User: A phenylalanine sits on a helix of my target, a mismatch-specific thymine-DNA glycosylase (Mug) family protein from the Terrabacteria group. What would suit the surface around it?

The target sequence is: MNTLKEIPDHITEYLDVLFVGFNPSIRSSETGHHYANPTNRFWTILHKAGITDRKYHPSEDSKLLDLGYGFTNIVPRPTKNAQEITKDEYRIGKEQLKLKISFSKPKIVCFVGKGVYQQFSGIKNIPWGKQQKSIVPGTLDFVAPSTSGLVRMKIDEITEIYSELPKLISTL

The starting 77-residue minibinder is: RRRRRRRRRLRARILSALARALAEDSTEALESALAVFEKLRRGASTPEDREELAEFRNAILAVMWALGRRELERERR

Backbone model:
Amino acid sequence: MNTLKEIPDHITEYLDVLFVGFNPSIRSSETGHHYANPTNRFWTILHKAGITDRKYHPSEDSKLLDLGYGFTNIVPRPTKNAQEITKDEYRIGKEQLKLKISFSKPKIVCFVGKGVYQQFSGIKNIPWGKQQKSIVPGTLDFVAPSTSGLVRMKIDEITEIYSELPKLISTL
Amino acid sequence: RRRRRRRRRLRARILSALARALAEDSTEALESALAVFEKLRRGASTPEDREELAEFRNAILAVMWALGRRELERERR
């Protein structure tokens, strides 16, 4: 039978960063872990950016809570690609994400991809990095490149943007 | 003593709001629970307070998830 099941959020109060994606990949559904596709550069980038002191394996995703980092998605349903996500799923997921952020009060919400933030905010022209205004008051919205969806962007360019997160955390 | 009584009242309010949220499919009730949780968080000063907050956090997340699932199922019809 199908094995596409939702994966758990990793959220506690006052995280330094809450990472937000579109929805789980097929591989993440199969393993139960965030960013589990072997070709996804997320875990490598966290290490290269100085966010983690080594490359974590996806199976260790819940351990990042101890470092102040959490995980969620706008939409909980796993799909092969984000285009399968429906308008109603985005609408409901957006409202739930606002509640999760208001409740847990992370310092920074890091949207993994401009498309994710576009769905959450409705904003069309989105710069990388810290946003001028945040959707949920009391937290900082940060937009970082997708680690799997930006074919042209080189890992070093992506890493440079993610490396702003430790610097921003230190000012808070 | 006054602090303990206040926290007991806040606990009762959050539990009541969560129960109402589930019974009525009410995001308004869930938002009431979140407002009360904020008051509990602001007043937290002991390890026992922090443990209490973790328990309510888990309960709130569970209710959020349940309400979202119900709404999606209604819209798929």

Model: Every structure and binding outcome here is computed, not measured. The starting binder has no reliable pose on the target, so its contacts are unknown. Each variant is compared with the parent sequence, the best design up to that point.

User: Give me a call on alanine in place of the binder's Arg57: keep, cut, or indifferent?

Model: Arg57, in the third helix, has no established partner. Cut; predicted binding worsens, and the pose stays uncertain.

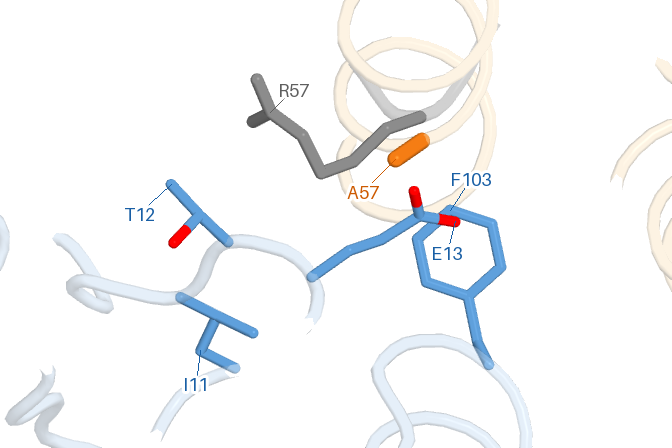
Alanine in place of Arg57 near target Ile11, Thr12, Glu13 and Phe103, with the old side chain gray, the new one orange and target residues blue. Each close-up shows one of several predicted models, with close polar atoms joined by dashes; only those that persist from model to model count as bonds in the text.

User: Is asparagine in place of Arg41 likely to make the binder stickier?

Model: This second-helix arginine has no known contacts either. No, the variant is predicted to be less sticky, with no dependable structure to explain why.

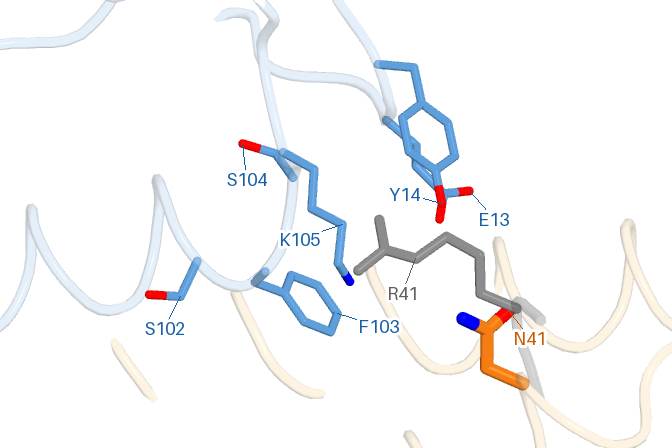
Asparagine in place of Arg41, with target Glu13, Tyr14, Phe103 and Lys105.

User: Choose one label for tryptophan in place of Phe37: beneficial, detrimental, or neutral.

Model: Phe37 is also in the second helix, its partners unknown. Detrimental, by prediction; the larger ring leaves the pose unresolved.

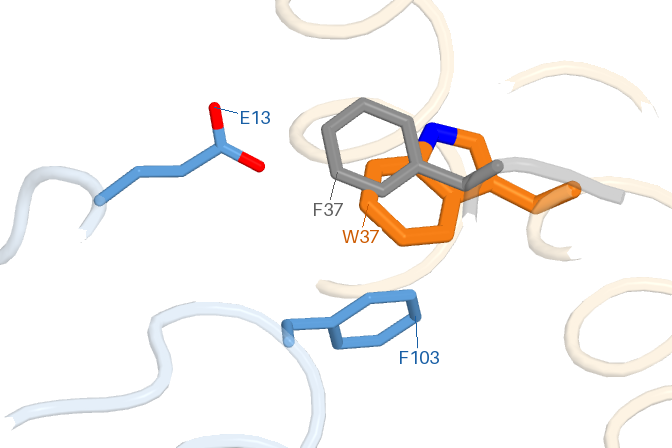
Tryptophan in place of Phe37, with target Glu13 and Phe103.

User: I'm worried that lysines in place of both Phe37 and third-helix Glu71 might wreck binding. Should I be?

Model: Neither has a defined contact. Yes, binding is predicted to worsen, though without a trustworthy pose neither lysine can be singled out.

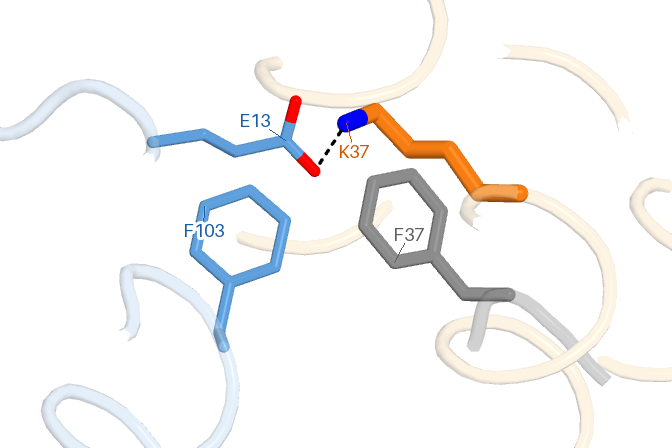
Lysine in place of Phe37, with target Glu13 and Phe103.

User: Identify the impact of serine in place of Arg57 plus asparagine in place of Arg76.

Model: Arg76 lies in the binder's tail and, like Arg57, has no assigned partner. Computed binding strength decreases, and placement remains uncertain.

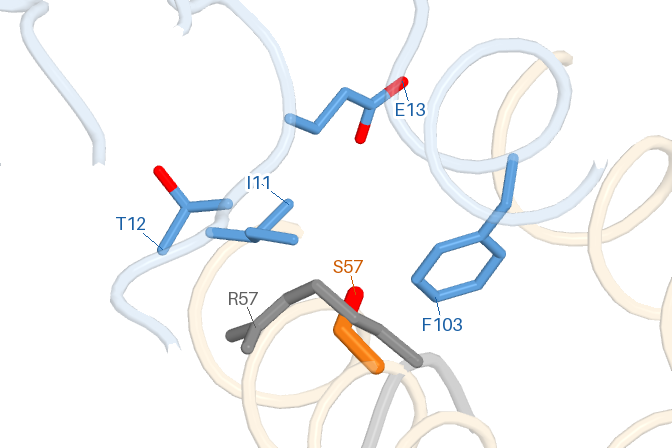
Serine in place of Arg57, with target Ile11, Thr12, Glu13 and Phe103.

User: Keep or cut valine in place of Arg41 with tyrosine in place of Phe56?

Model: These sit in the second and third helices, with contacts undetermined. Cut; modelled binding worsens, and no convincing interface appears.

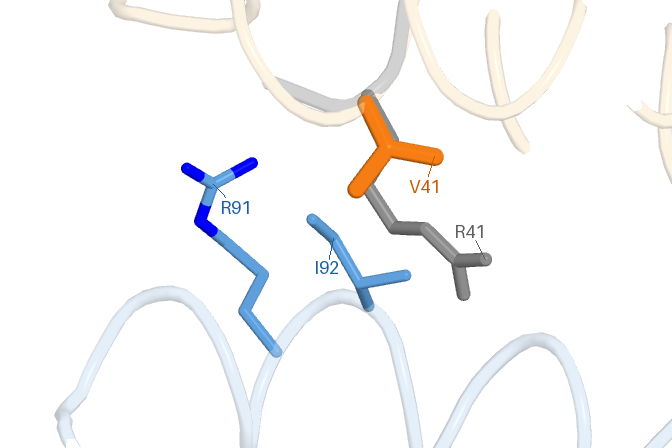
Valine in place of Arg41 near target Arg91 and Ile92, with the old binder laid onto the new pose.

User: Would alanine in place of Phe37 and glutamine in place of Arg41 make it stickier?

Model: They lie one helical turn apart, both without known partners. No, the prediction is less sticky, again with no pose firm enough to interpret.

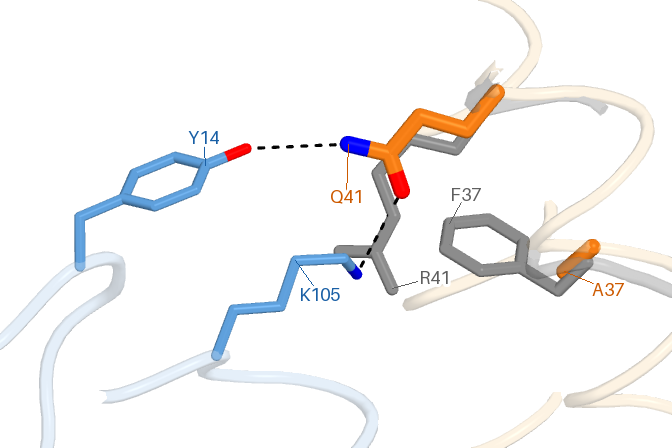
Alanine in place of Phe37 and glutamine in place of Arg41 near target Tyr14 and Lys105, with the old binder laid onto the new pose.

User: Which label fits valine in place of Arg76 alone?

Model: What this tail residue touches is unknown. The predicted effect is detrimental, for no visible structural reason.

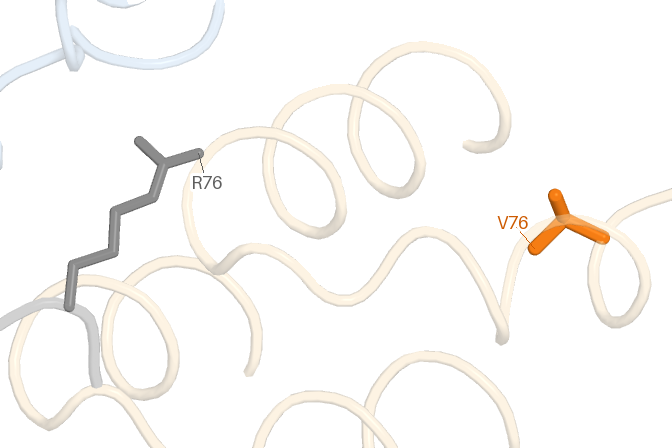
Valine in place of Arg76, with the old binder laid onto the new pose and no target residue close enough to draw.

User: Should I worry about tyrosine in place of Arg57?

Model: The arginine's partners are still undefined. Yes, binding is expected to worsen, and the binder remains unsettled.

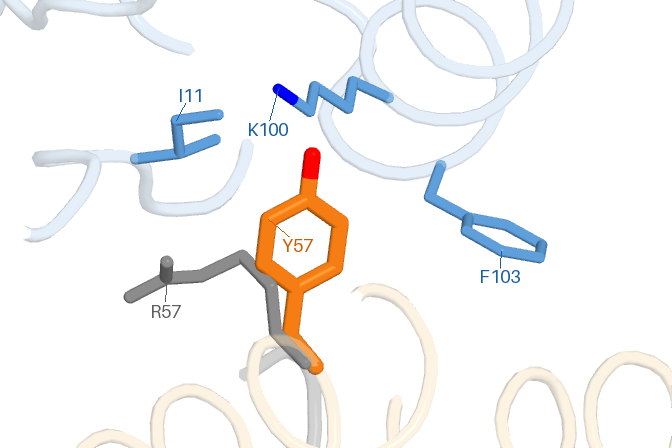
Tyrosine in place of Arg57 near target Ile11, Lys100 and Phe103, with the old binder laid onto the new pose.

User: What is the impact of isoleucine in place of Met64?

Model: Met64, in the third helix, has no established contacts. Predicted binding strength increases greatly, and a credible pose emerges. Ile64 rests against target Gln96, Leu99 and Lys100, with a backbone hydrogen bond to Gln96. Being branched and less flexible than methionine, it plausibly makes a firmer nonpolar knob against that target helix. This variant becomes the parent sequence.

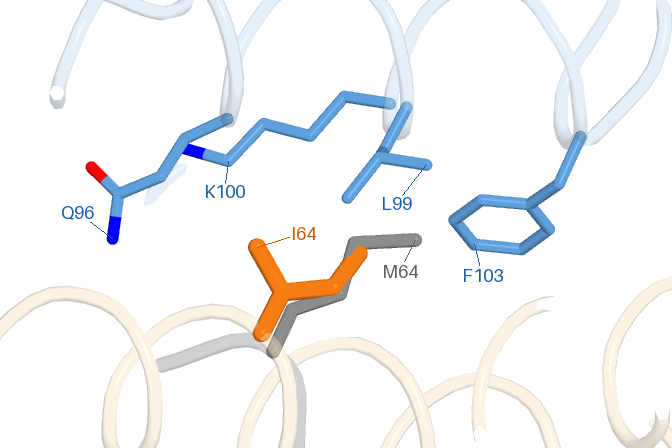
Isoleucine in place of Met64, with target Gln96, Leu99, Lys100 and Phe103.

User: On that parent, give me a call on alanine in place of Arg57.

Model: Arg57 now hydrogen-bonds to the backbone of target Ile11, lies against Thr12 and Phe103, and forms a salt bridge with Glu13. Cut; predicted binding worsens sharply, and the pose becomes unreliable again. Alanine is probably too short to bridge the target's loop and Phe103.

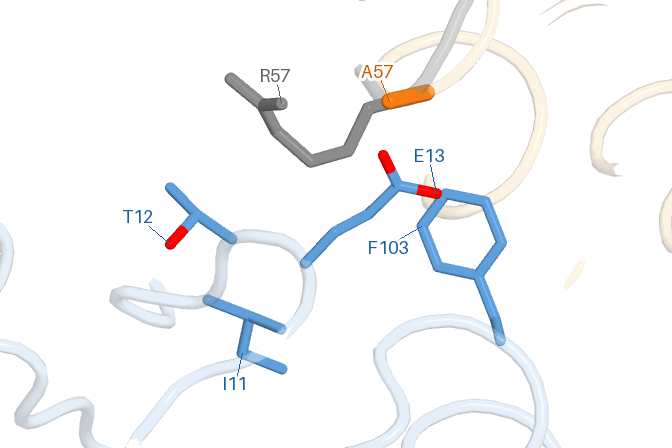
Alanine in place of Arg57, with target Ile11, Thr12, Glu13 and Phe103.

User: Is phenylalanine in place of Arg57, with aspartate in place of Trp65, likely to be stickier?

Model: Arg57 has those same contacts, and third-helix Trp65 hydrogen-bonds to target Glu6. Yes, it is predicted to be stickier, and both changes carry forward. Phe57 nestles against target Ile11, Thr12, Glu13, Phe103 and Ser104. Asp65 forms a salt bridge with target Lys100, though it sits near the like-charged Asp9.

Elsewhere, binder Leu61 gains contact with Ile11 and binder Arg69 pairs with Glu6, while binder Arg41 stops leaning on Glu13. The ring may supply the bulk that alanine lacks, but the credit cannot be divided between the changes.

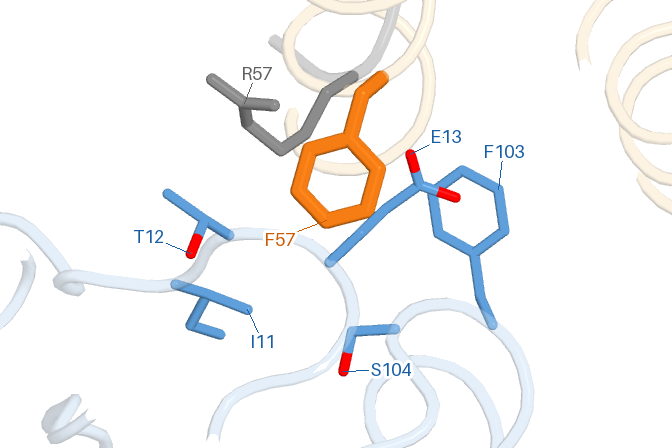
Phenylalanine in place of Arg57, with target Ile11, Thr12, Glu13, Phe103 and Ser104.

User: Choose a label for valine in place of Leu34 with glutamine in place of Arg41.

Model: In the second helix, Leu34 touches target Phe103, while Arg41 lies against target Tyr14 and hydrogen-bonds to it. Beneficial, the predictions say, so both join the parent sequence. Val34 still meets Phe103, Gln41 hydrogen-bonds to target Glu13, and binder Phe37 loses its contact with Glu13.

Shorter side chains may seat this helix more comfortably, though neither change is tested alone. Gln41 also appears in the earlier, poorer variant with Ala37, so context may matter.

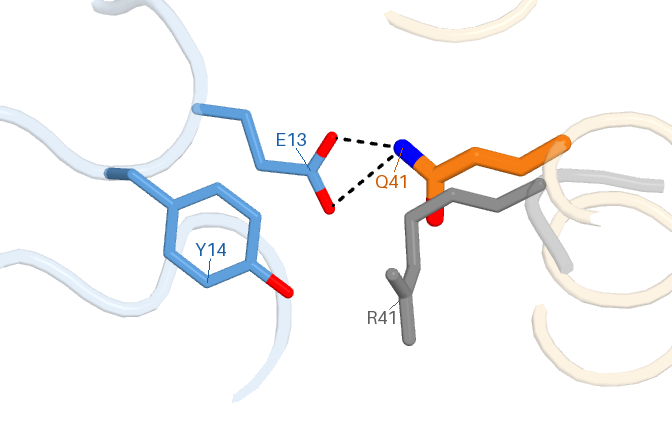
Glutamine in place of Arg41, with target Glu13 and Tyr14.

User: Might glutamine in place of Glu31 and isoleucine in place of Glu38 wreck binding?

Model: Both are in the second helix, where Glu31 has no lasting target contact and Glu38 forms a salt bridge with target Lys105. No, predicted binding is about the same, and the parent sequence stays. Gln31 only grazes target Leu99, and Ile38 finds no steady partner. The lost bridge may be worth little, as is common for charge pairs exposed to water.

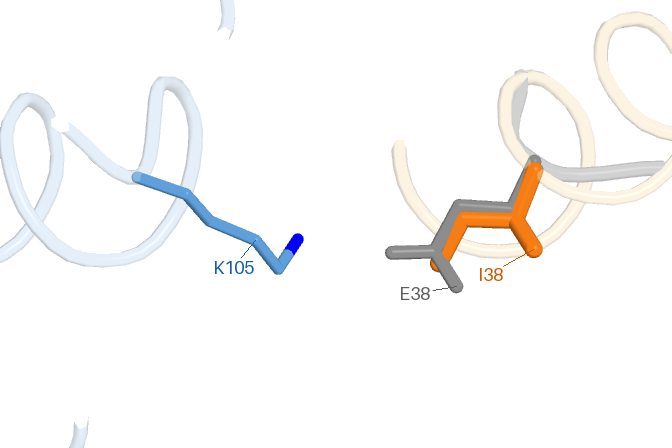
Isoleucine in place of Glu38, with target Lys105.

User: Identify the impact of valine in place of Thr27.

Model: This second-helix threonine makes no consistent target contact. Computed binding strength is essentially unaffected, so the change is not kept. Val27 just brushes target Leu99, probably too lightly to matter.

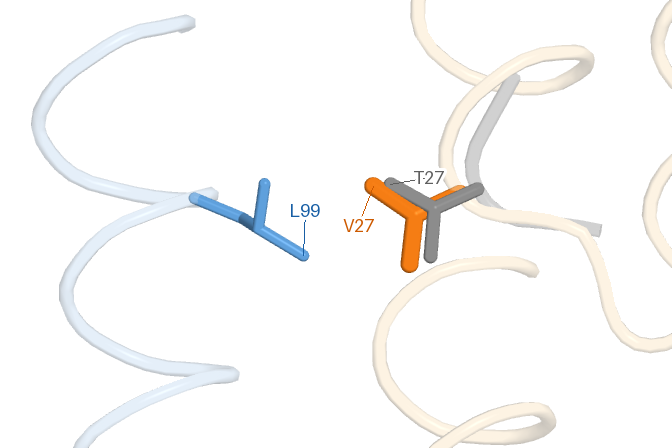
Valine in place of Thr27, with target Leu99.

User: Keep or cut isoleucine in place of Glu38 with tyrosine in place of Gly68?

Model: Glu38 pairs with target Lys105, and third-helix Gly68 skims target Ile92 and Gln96. Cut; predicted binding worsens. Ile38 again lacks a stable partner, while Tyr68 presses against target Pro76, Ile92, Gly93 and Gln96. However, binder Ile64 loses its backbone hydrogen bond to Gln96, and binder Glu71 loses its salt bridge with target Arg91. The bulky ring may wedge the helices apart, although this variant alone cannot separate the two changes.

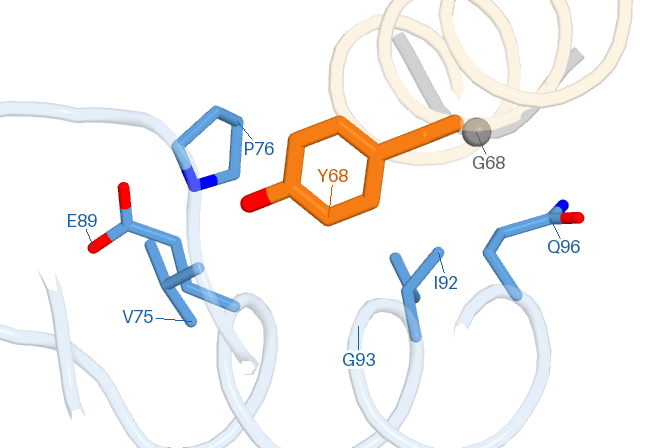
Tyrosine in place of Gly68, with target Pro76, Ile92, Gly93 and Gln96.

User: Is isoleucine in place of Glu38, by itself, likely to make the binder stickier?

Model: Glu38 has its salt bridge with target Lys105. No, predicted binding is roughly unchanged, and the parent sequence stands. Ile38 makes no lasting contact, so the bridge looks dispensable. That points to Tyr68 as the likely cause of the previous decline.

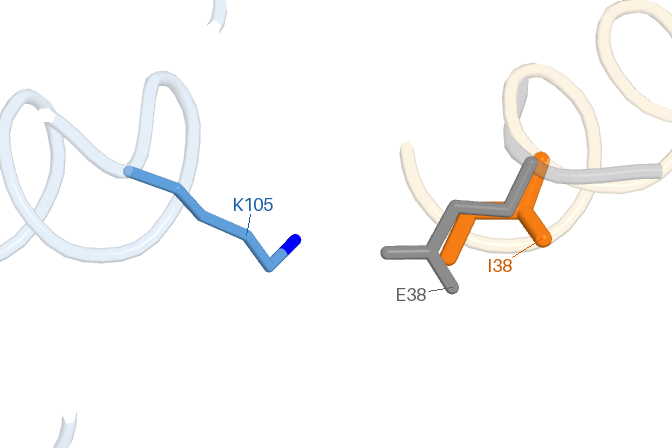
Isoleucine in place of Glu38, with target Lys105.

User: Which design is best overall?

Model: The one carrying Val34, Gln41, Phe57, Ile64 and Asp65. It has a confidently modelled interface and is predicted to bind far better than the starting design.

Its sequence is: RRRRRRRRRLRARILSALARALAEDSTEALESAVAVFEKLQRGASTPEDREELAEFFNAILAVIDALGRRELERERR

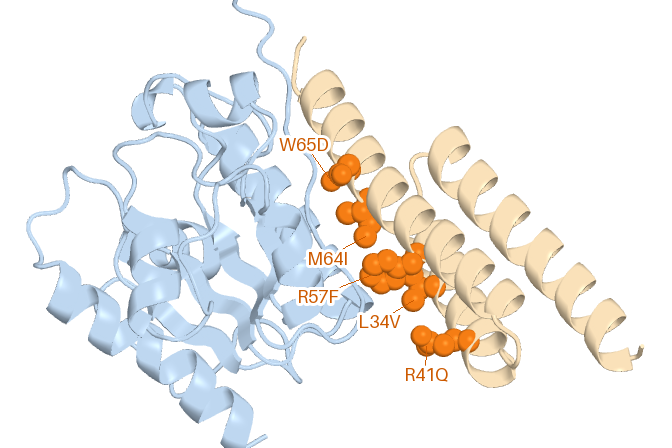
The whole final complex, with the target pale blue, the binder pale orange and side chains that differ from the start as orange spheres.

User: So what does this target want from a binder?

Model: The predictions favor nonpolar side chains around target Phe103, supplied by binder Val34, Phe37, Phe57, Ile60 and Leu61. The clearest single gain is isoleucine at binder position 64, against target Gln96, Leu99 and Lys100. With that in place, position 57 appears to need a large side chain, such as phenylalanine or arginine, reaching both Phe103 and the target loop from Ile11 to Glu13.

Polar partners line the edges: binder Gln41 with target Glu13, Asp65 with Lys100, and Glu71 and Glu75 with Arg91. Binder Leu72 covers target Asp88, Glu89 and Ile92. These accompany the best design, but their individual worth is untested.

The predictions argue against alanine at binder position 57 and probably against bulk at 68. They show little to gain from the changes tried at 27, 31 and 38.